# Designing a minibinder against the Hiyaavirus head-to-tail adaptor

The target is the head-to-tail adaptor from Hiyaavirus: MPDAGDQITATLLVSPFDNTTEATLRATKPDGSDLMPTTSTPDEGNTWTAPILLDQAGTWILKWSVVGTGASVEYQEVGVGPGLDYFDPDLRIYATTTDLANFLRSAPPTGAKKLLEDASRKMVGVLLTAVYATDEDGYPSDPKQKKAIADATCAIVEWWGETGDVLGTDGNWTSASAGNVSVSREAGSTVQVGSTQIPWKAWNILTEAKVLPGVVYQR

The starting binder is a 64-residue minibinder: GRRTVTNILTYRGRRDDPAITTTYISPDRPNQEITVTPEVTRHRDGTRTYTITITITWDDDDDQ

Predicted structure:
């Protein structure tokens, strides 16, 4: 998933095409404002490219409009994550990079801090209805529950690492359908906890430590 | 006849980037077929190039 601050290249191939074919791109930012990047064609209307600077986190909508031969309108949503140096002072971080390295039995990946921040944000949603002792800053105070929440946070990062390469690394991934088409990376077996989806491994860790009651609400 | 449009999204991400998520929103078209091809190229500096290719084919409205 690209992050805020990344530049992407959007490319459209049009068939049929001729010298009347023209393609333009409108990128709608998460705040609702539009970006009209310059489009170019190296091959007389077959291929159209546009660079886009993704300067906001959230959902972007890309609209290709083609006139002339090959006329069409194409829509694509792109999810954009926060920038690398984003800091949320209210966010509790439930696992350190040392915790992650021990959990993975390997050196933590580059950018592990951001992954743990994102996993901790997800863990906040999981813990909304959980029962566990806390300190004055809201962190788990019982050592067994603290370790379980840290390990579950790391399991979320592990789950993302396993799914982060599925798009294009091994050919194992979700196909799109006509109509309301979407392309997304599907995680393996997961559990819905409230409005939050986590891997079964994280759920098992949390229920063994009695952070969660062992009952799963299905959607 | 039969028409084809291919949407390609390419970017260079960090080695620790999470999963790519994108959604193509299709209009209703006769006999539409959609093929999705993801690619990841890892570079020696640890960065990755992600490419998502979505090929859409359908019957043209004047294909009679």
């Amino acid at each position: 998933m690209p992050d805020a601050g990344d530049q992407i290249t959007a490319t459209l191939l049009v068939s049929p095409f001729d010298n009347t074919t023209e393609a333009t791109l409108r990128a709608t930012k998460p705040d609702g404002s539009d970006l009209m990047p310059t489009t170019s064609t190296p091959d007389e209307g077959n291929t159209w490219t546009a660079p886009i600077l993704l300067d906001q986190a959230g959902t972007w909508i890309l609209k290709w409009s083609v006139v002339g031969t090959g006329a069409s309108v194409e829509y694509q949503e792109v999810g954009v994550g926060p920038g690398l140096d984003y800091f949320d002072p209210d966010l509790r971080i439930y696992a350190t990079t040392t915790d992650l390295a021990n959990f993975l039995r390997s050196a933590p990946p580059t950018g592990a801090k951001k992954l743990l921040e994102d996993a901790s944000r997800k863990m906040v949603g999981v813990l909304l209805t959980a029962v566990y002792a806390t300190d004055e800053d809201g962190y788990p105070s019982d050592p067994k529950q603290k370790k379980a929440i840290a390990d579950a946070t790391c399991a979320i990062v592990e789950w993302w690492g396993e799914t982060g390469d599925v798009l294009g690394t091994d050919g194992n991934w979700t196909s799109a359908s006509a109509g309301n088409v979407s392309v997304s990376r599907e995680a393996g077996s997961t559990v819905q906890v409230g409005s939050t989806q986590i891997p079964w491994k994280a759920w098992n860790i949390l229920t063994e430590a009695k952070v969660l009651p062992g009952v799963v609400y299905q959607r | 006849g039969r028409r084809t449009v291919t949407n390609i999204l390419t970017y260079r991400g960090r080695r620790d980037d999470p999963a790519i998520t994108t959604t193509y929103i299709s209009p209703d078209r006769p006999n539409q077929e959609i093929t999705v091809t993801p690619e990841v190229t890892r570079h020696r500096d640890g960065t990755r190039t992600y490419t998502i290719t979505i090929t859409i084919t359908w019957d043209d409205d004047d294909d009679q």

None of these binders has been made or tested, so all structures and binding effects are predictions.

## P38S

Problem: Pro38, in the binder's third strand, has no lasting contact with the target. What happens when its rigid ring gives way to serine?

Solution: Predicted affinity stays about the same. Serine does not engage the target either, which probably explains the indifference. The starting design remains the best design so far.

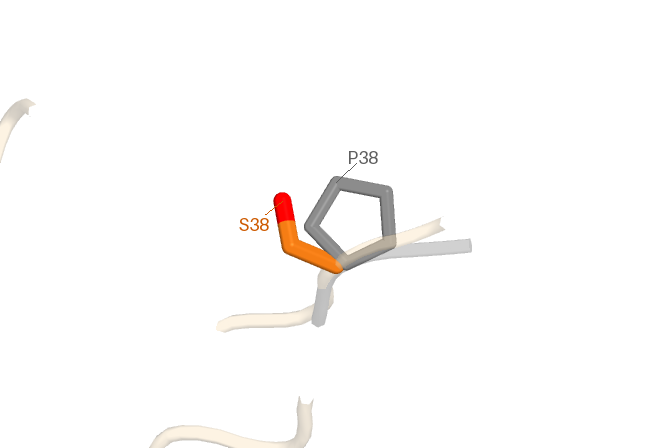
P38S, with the old side chain gray and the new one orange; target residues, blue in the close-ups, are too distant to appear here. Each close-up shows one of several predicted models, with close polar atoms joined by dashes; the text follows the consensus of the predictions, so the two can differ.

## V5F

Problem: Val5, in the binder's first strand, rests against the target's Leu12 and Glu74. How does a larger hydrophobic residue, phenylalanine, fare here?

Solution: The variant is predicted to bind more weakly, and valine stays. No reliable binding arrangement emerges, so the new contacts are unknown. The ring may be too bulky for the space valine fills.

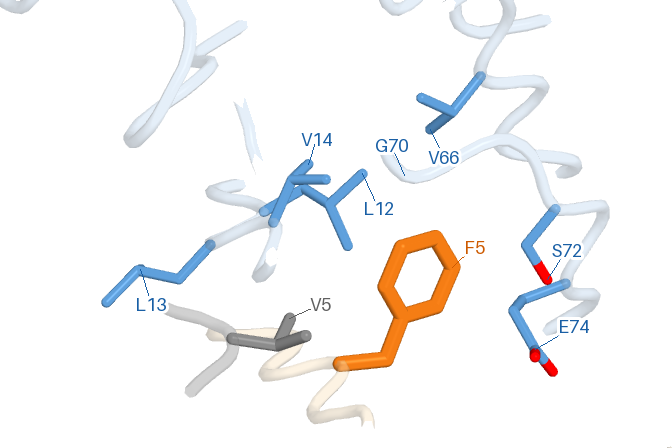
V5F among target residues including Leu12, Val14, Val66 and Glu74.

## Y24T

Problem: Tyr24, in a binder loop, hydrogen-bonds to the target's Glu74. What follows from threonine, which carries a hydroxyl on a much shorter side chain?

Solution: The two are about level by the score, and tyrosine is retained. Threonine only grazes the target's Tyr75, the binder shifts, and its Arg42 loses a salt bridge to the target's Asp165. Neither that bridge nor the tyrosine's hydrogen bond seems essential.

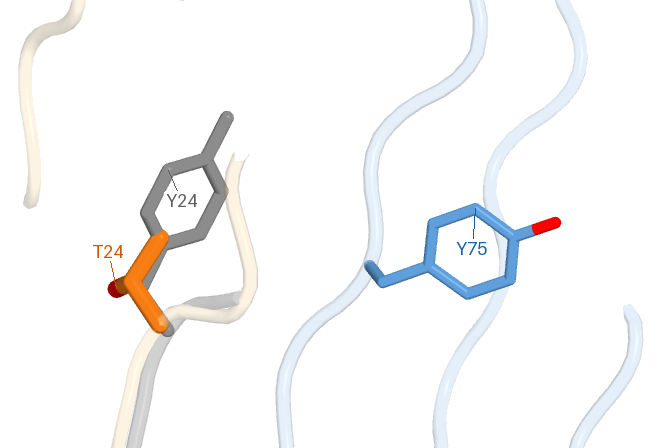
Y24T beside the target's Tyr75.

## T10V

Problem: Thr10, in the binder's first strand, pairs backbone to backbone with the target's Thr9. Does it matter if valine replaces its hydroxyl with a methyl group?

Solution: The substitution is expected to hurt and is dropped. The binder can no longer be placed with confidence. Valine could form the same backbone bond, so that contact does not explain the result.

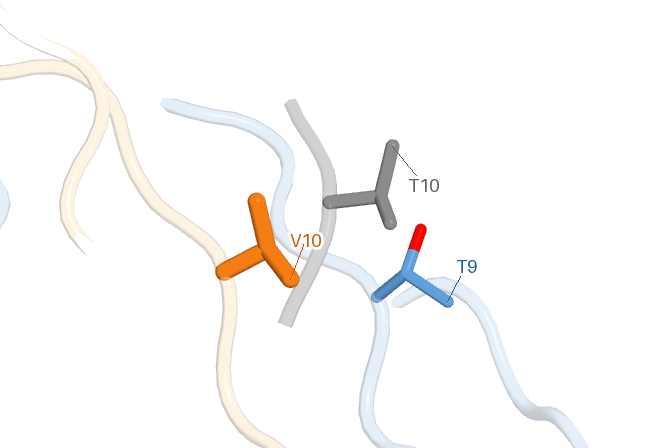
T10V next to the target's Thr9.

## N7D

Problem: Asn7, also in the binder's first strand, lightly contacts the target's Thr11, Leu12, Trp64, Glu74 and Gln76. What does aspartate, similar in shape but negatively charged, do here?

Solution: Predicted affinity falls sharply, and the variant is discarded. It has no dependable pose. Plausibly the carboxylate is repelled by the target's Glu74 and is costly to strip of water near hydrophobic side chains.

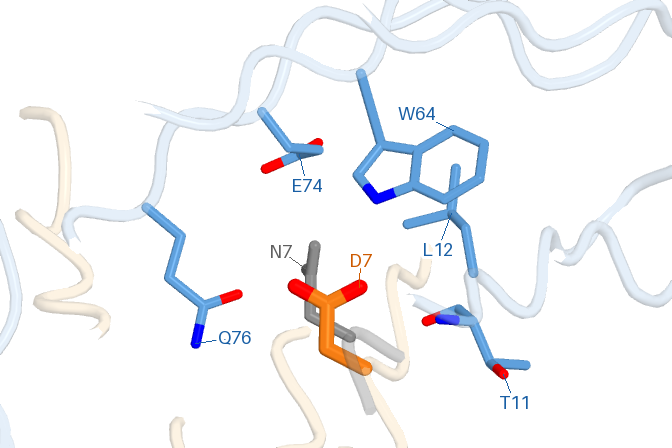
N7D with the target's Thr11, Leu12, Trp64, Glu74 and Gln76.

## N7Q

Problem: What if the binder's Asn7, with those same light contacts, becomes glutamine, a neutral amide one carbon longer?

Solution: This variant is predicted to bind more tightly and becomes the best design so far. Gln7 brushes the same target residues plus Tyr75. The binder shifts, and its Arg42 loses the bridge to the target's Asp165. The longer amide may reach the target's strand more easily, without the charge that aspartate brings.

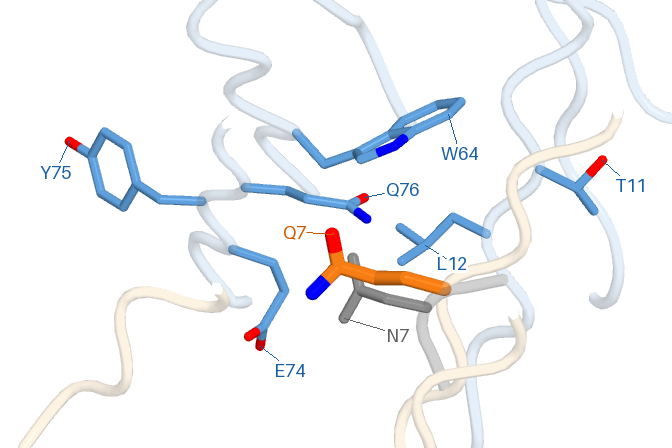
N7Q with the target's Thr11, Leu12, Trp64, Glu74, Tyr75 and Gln76.

## R48Y

Problem: Arg48, in the binder's fourth strand, pairs with the target's Asp165 in the starting design but now has no stable partner. What does tyrosine change?

Solution: Predicted affinity rises, and R48Y is carried forward. Tyrosine has no stable target contact either, and as the pose shifts the binder's Pro38 loses a contact it had acquired with the target's Leu167. These contacts do not account for the gain.

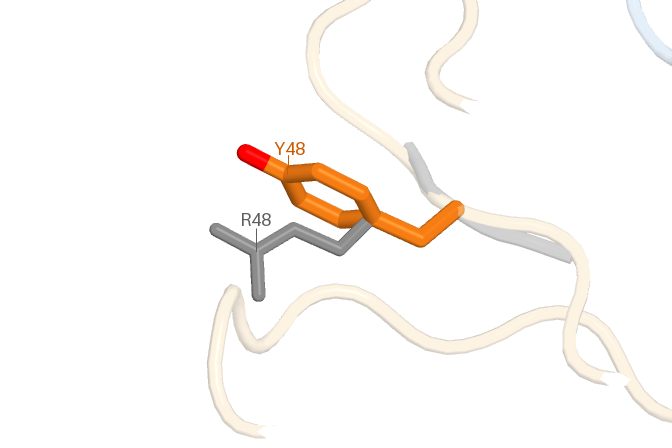
R48Y, with no target residue near enough to draw.

## R15I/R29W/R44Y

Problem: In the binder's loops, Arg15 and Arg29 form salt bridges with the target's Asp3 and Glu74 respectively, while Arg44 has no regular partner. How do isoleucine, tryptophan and tyrosine fare in their places?

Solution: Together they are expected to reduce affinity greatly, so all three arginines stay. No trustworthy pose is found. Losing the salt bridges is a likely cause, although this variant cannot single out any one substitution.

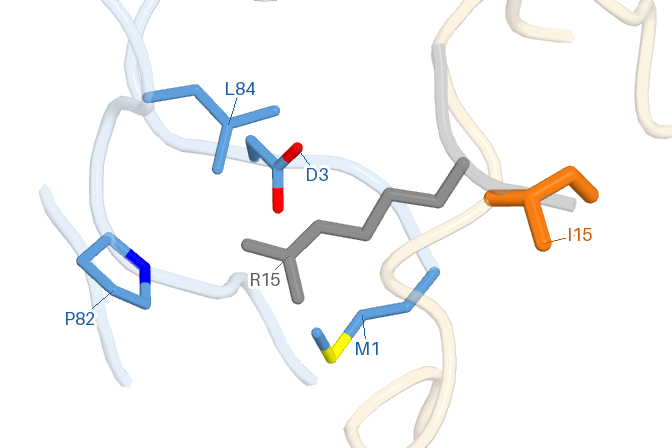
R15I with the target's Met1, Asp3, Pro82 and Leu84.

## R14A

Problem: In the best design so far, the binder's loop residue Arg14 forms a salt bridge with the target's Asp118. What comes of trimming it to alanine?

Solution: The variant is inferior by the score and is set aside. Alanine merely skims the target's Thr110, which probably cannot make up for the lost charge pair.

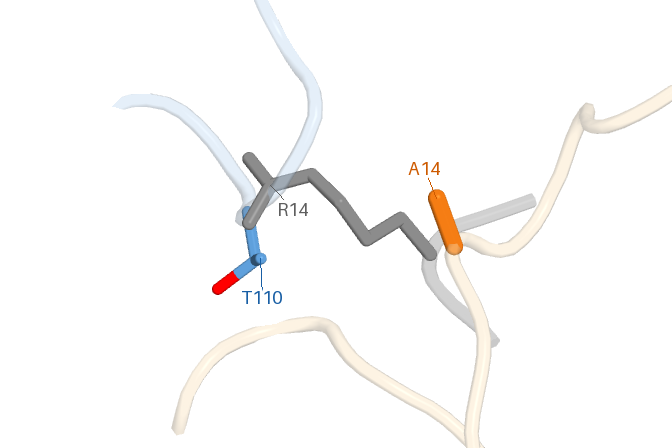
R14A near the target's Thr110.

## R3T

Problem: Arg3, in the binder's first strand, hydrogen-bonds to the backbone of the target's Gly70 and Ala71 and lies against that glycine. How does threonine, a good strand former, compare?

Solution: Weaker binding is predicted, so arginine remains. Threonine settles against the target's Pro16. In the shifted pose, the binder's Trp58 meets the target's Ser72, while the binder's Leu9 leaves the target's Gln76. Threonine seems too short to replace arginine's hydrogen bonds to the target loop.

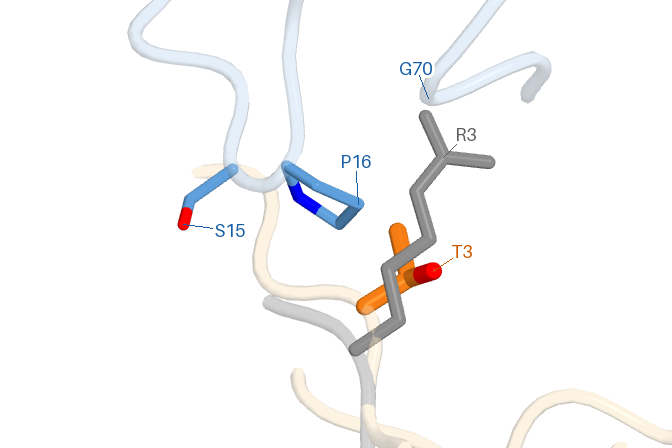
R3T with the target's Ser15, Pro16 and Gly70.

## S26D

Problem: Ser26 sits in a binder loop without a persistent target contact. Does aspartate make a difference there?

Solution: It is expected to help, and joins the best design so far. Aspartate makes no persistent contact itself, but the binder shifts so that its Ile8 meets the target's Leu13 and its Ile54 meets the target's Gln76. The benefit may come indirectly from this added packing.

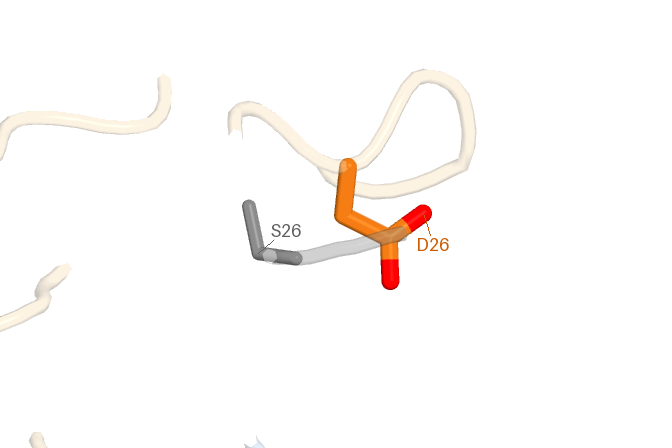
S26D, with no target residue in drawing range.

## Q32E/E33Q/V36Q

Problem: The binder's Gln32, in a loop, and Glu33, in the third strand, have no firm target contacts, while Val36 on that strand grazes the target's Ala178. What if the first two trade identities and the valine becomes glutamine?

Solution: Predicted affinity falls, and none of the three is kept. The binder adopts a different pose, with its Gln36 brushing the target's Gln76 and the other two still unengaged. The contacts do not reveal which substitution is responsible.

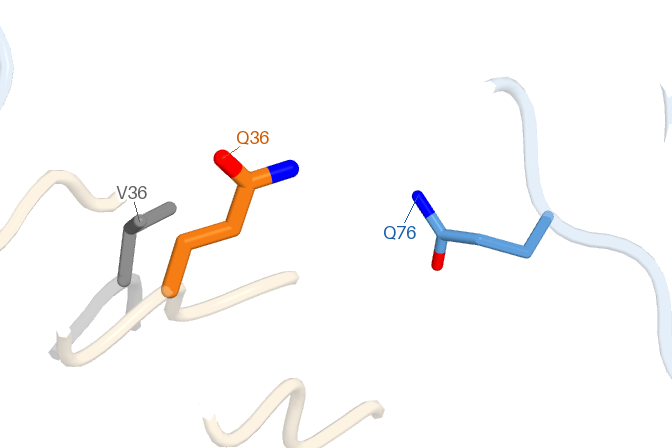
V36Q beside the target's Gln76.

## R12Q

Problem: Arg12, in the binder's first strand, makes only glancing contact with the target's Asp6. What is the effect of neutral glutamine?

Solution: The substitution is expected to reduce affinity and is not adopted. Glutamine keeps the glancing contact, but the binder shifts and its Arg15 loses both packing with the target's Met1 and the bridge to the target's Asp3. Arginine may help position the neighbouring binder loop over this acidic stretch.

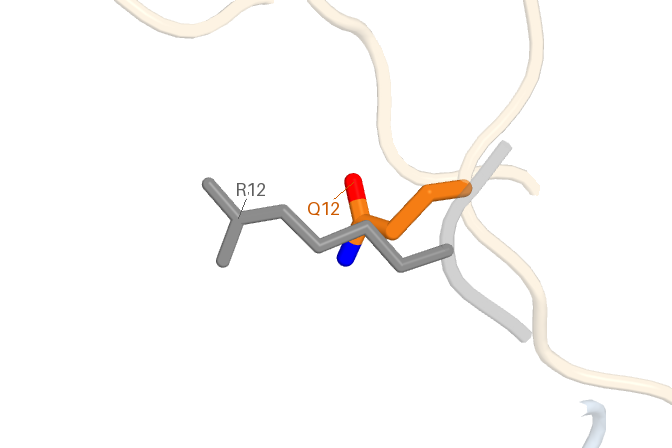
R12Q, with no target residue close enough to show.

## D16A/T22R/Q32E

Problem: The binder's loop residue Asp16 brushes the target's Gly164. Thr22, in the binder's second strand, shares a backbone hydrogen bond with the target's Glu77, and the binder's Gln32 has no steady partner. What do alanine, arginine and glutamate do together?

Solution: The combination is expected to hurt and is left behind. The binder sits differently: its Ala16 lies against the target's Thr110, its Arg22 skims the target's Thr163 and Gly164, and its Glu32 remains free. Lost strand pairing at position 22 may contribute, but the three effects cannot be separated.

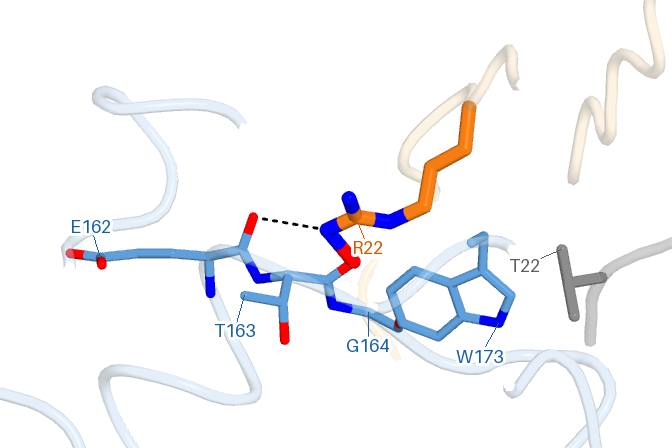
T22R with the target's Glu162, Thr163, Gly164 and Trp173.

## D16A/I25P/P38T

Problem: The binder's Asp16, lightly touching the target's Gly164, again becomes alanine. What if this comes with proline for the binder's loop residue Ile25 and threonine for its Pro38, neither of which now holds a target contact?

Solution: The variant is superior by the score, and all three substitutions are carried forward. None of the new residues steadily touches the target, and a shift brings the binder's Arg15 near the like charge of the target's Arg121. The contacts leave the gain unexplained. Proline can stiffen a loop and threonine suits a strand, so the binder's own shape may benefit.

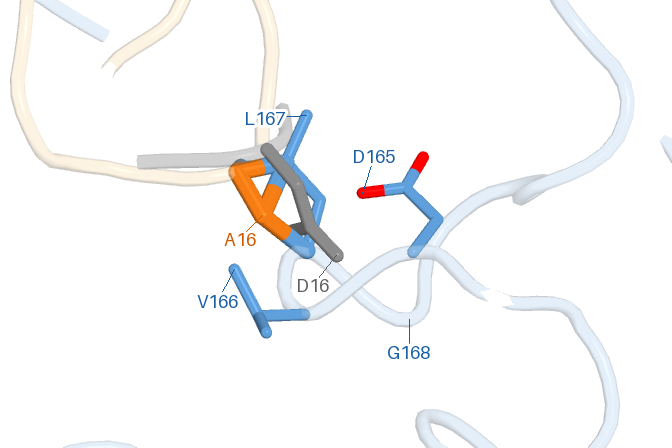
D16A with the target's Asp165, Val166, Leu167 and Gly168.

## R29Q

Problem: The binder's loop residue Arg29 forms a salt bridge with the target's Glu74. How does glutamine, polar but uncharged, perform there?

Solution: The variant is predicted to bind far more weakly, and arginine is kept. Glutamine holds no target contact, the pose shifts, and the binder's Arg3 loses a hydrogen bond to the backbone of the target's Ser15. The bridge appears to be an anchor, which also fits the earlier variant containing R29W.

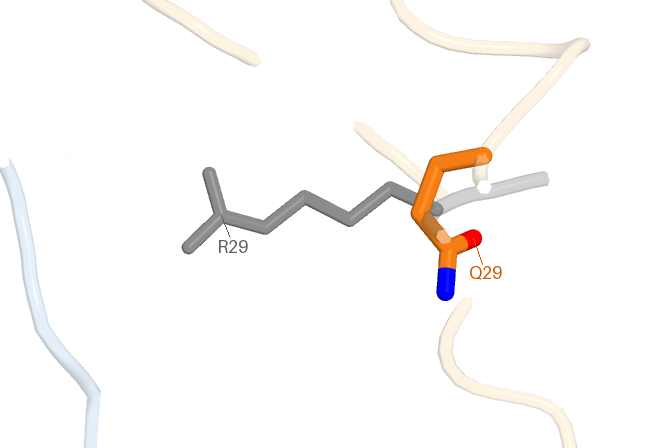
R29Q, with no target residue near enough to appear.

## A16L

Problem: The binder's Ala16 has no sustained contact with the target. What happens when this loop residue grows to leucine?

Solution: Predicted affinity drops, so alanine stays. Leucine packs against the target's Leu167, but the binder's Gln7 loses packing with the target's Gln76, and the binder's Arg15 leaves the target's Met1 and Arg121. The lost packing may outweigh both the new contact and the relief from charge repulsion.

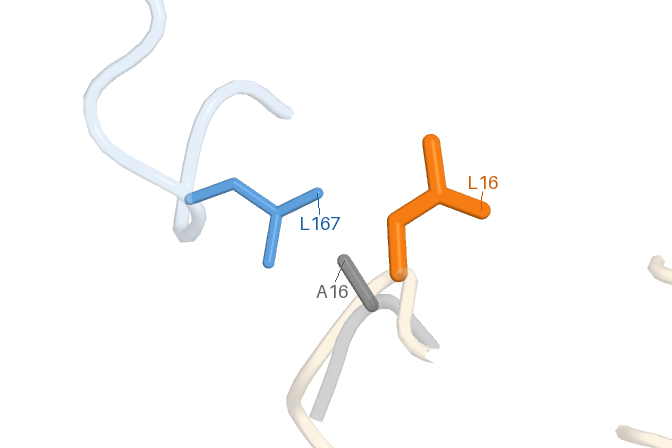
A16L beside the target's Leu167.

## N7Q/D16A/I25P/S26D/P38T/R48Y

The best design overall carries these six substitutions and is predicted to bind far more tightly than the starting design.

Its sequence is: GRRTVTQILTYRGRRADPAITTTYPDPDRPNQEITVTTEVTRHRDGTYTYTITITITWDDDDDQ

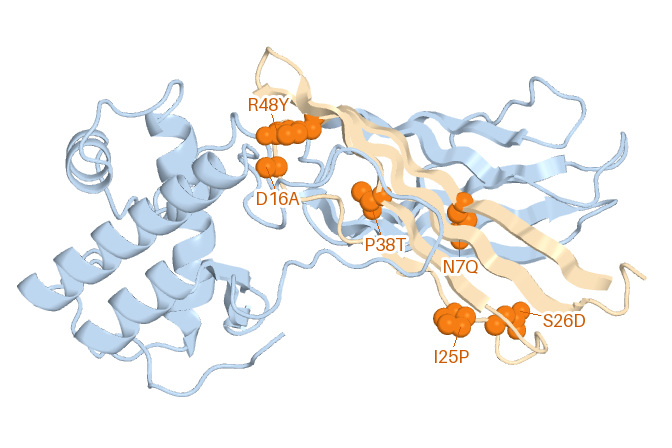
The whole final complex, with the target pale blue, the binder pale orange and side chains that differ from the start as orange spheres.

## What this target wants from a binder

The predictions favor a binder that pairs with the target's strands. The binder's Thr6, Ile8 and Thr10 form backbone hydrogen bonds with the target's Leu13, Thr11 and Thr9, while its Ile20 and Thr22 pair with the target's Gly79 and Glu77.

Along the binder's first strand, they favor compact valine at position 5, threonine at 10 and neutral glutamine at 7, which in the final model hydrogen-bonds to the backbone of the target's Tyr75. The binder's Ile8, Leu9 and Tyr11 supply packing, though no variant probes them.

Arginine is favored at binder position 29, opposite the target's Glu74, and at position 3, where it reaches the target's loop backbone. It is also preferred at 12 and 14, and possibly at 15, which bridges to the target's Asp3 but is never changed alone.

The predictions argue most strongly against a negative charge at binder position 7 and against removing the positive charge at 29. They also disfavor phenylalanine at 5 and leucine at 16. Positions with no steady target contact still deserve attention, since both S26D and R48Y are expected to enhance affinity.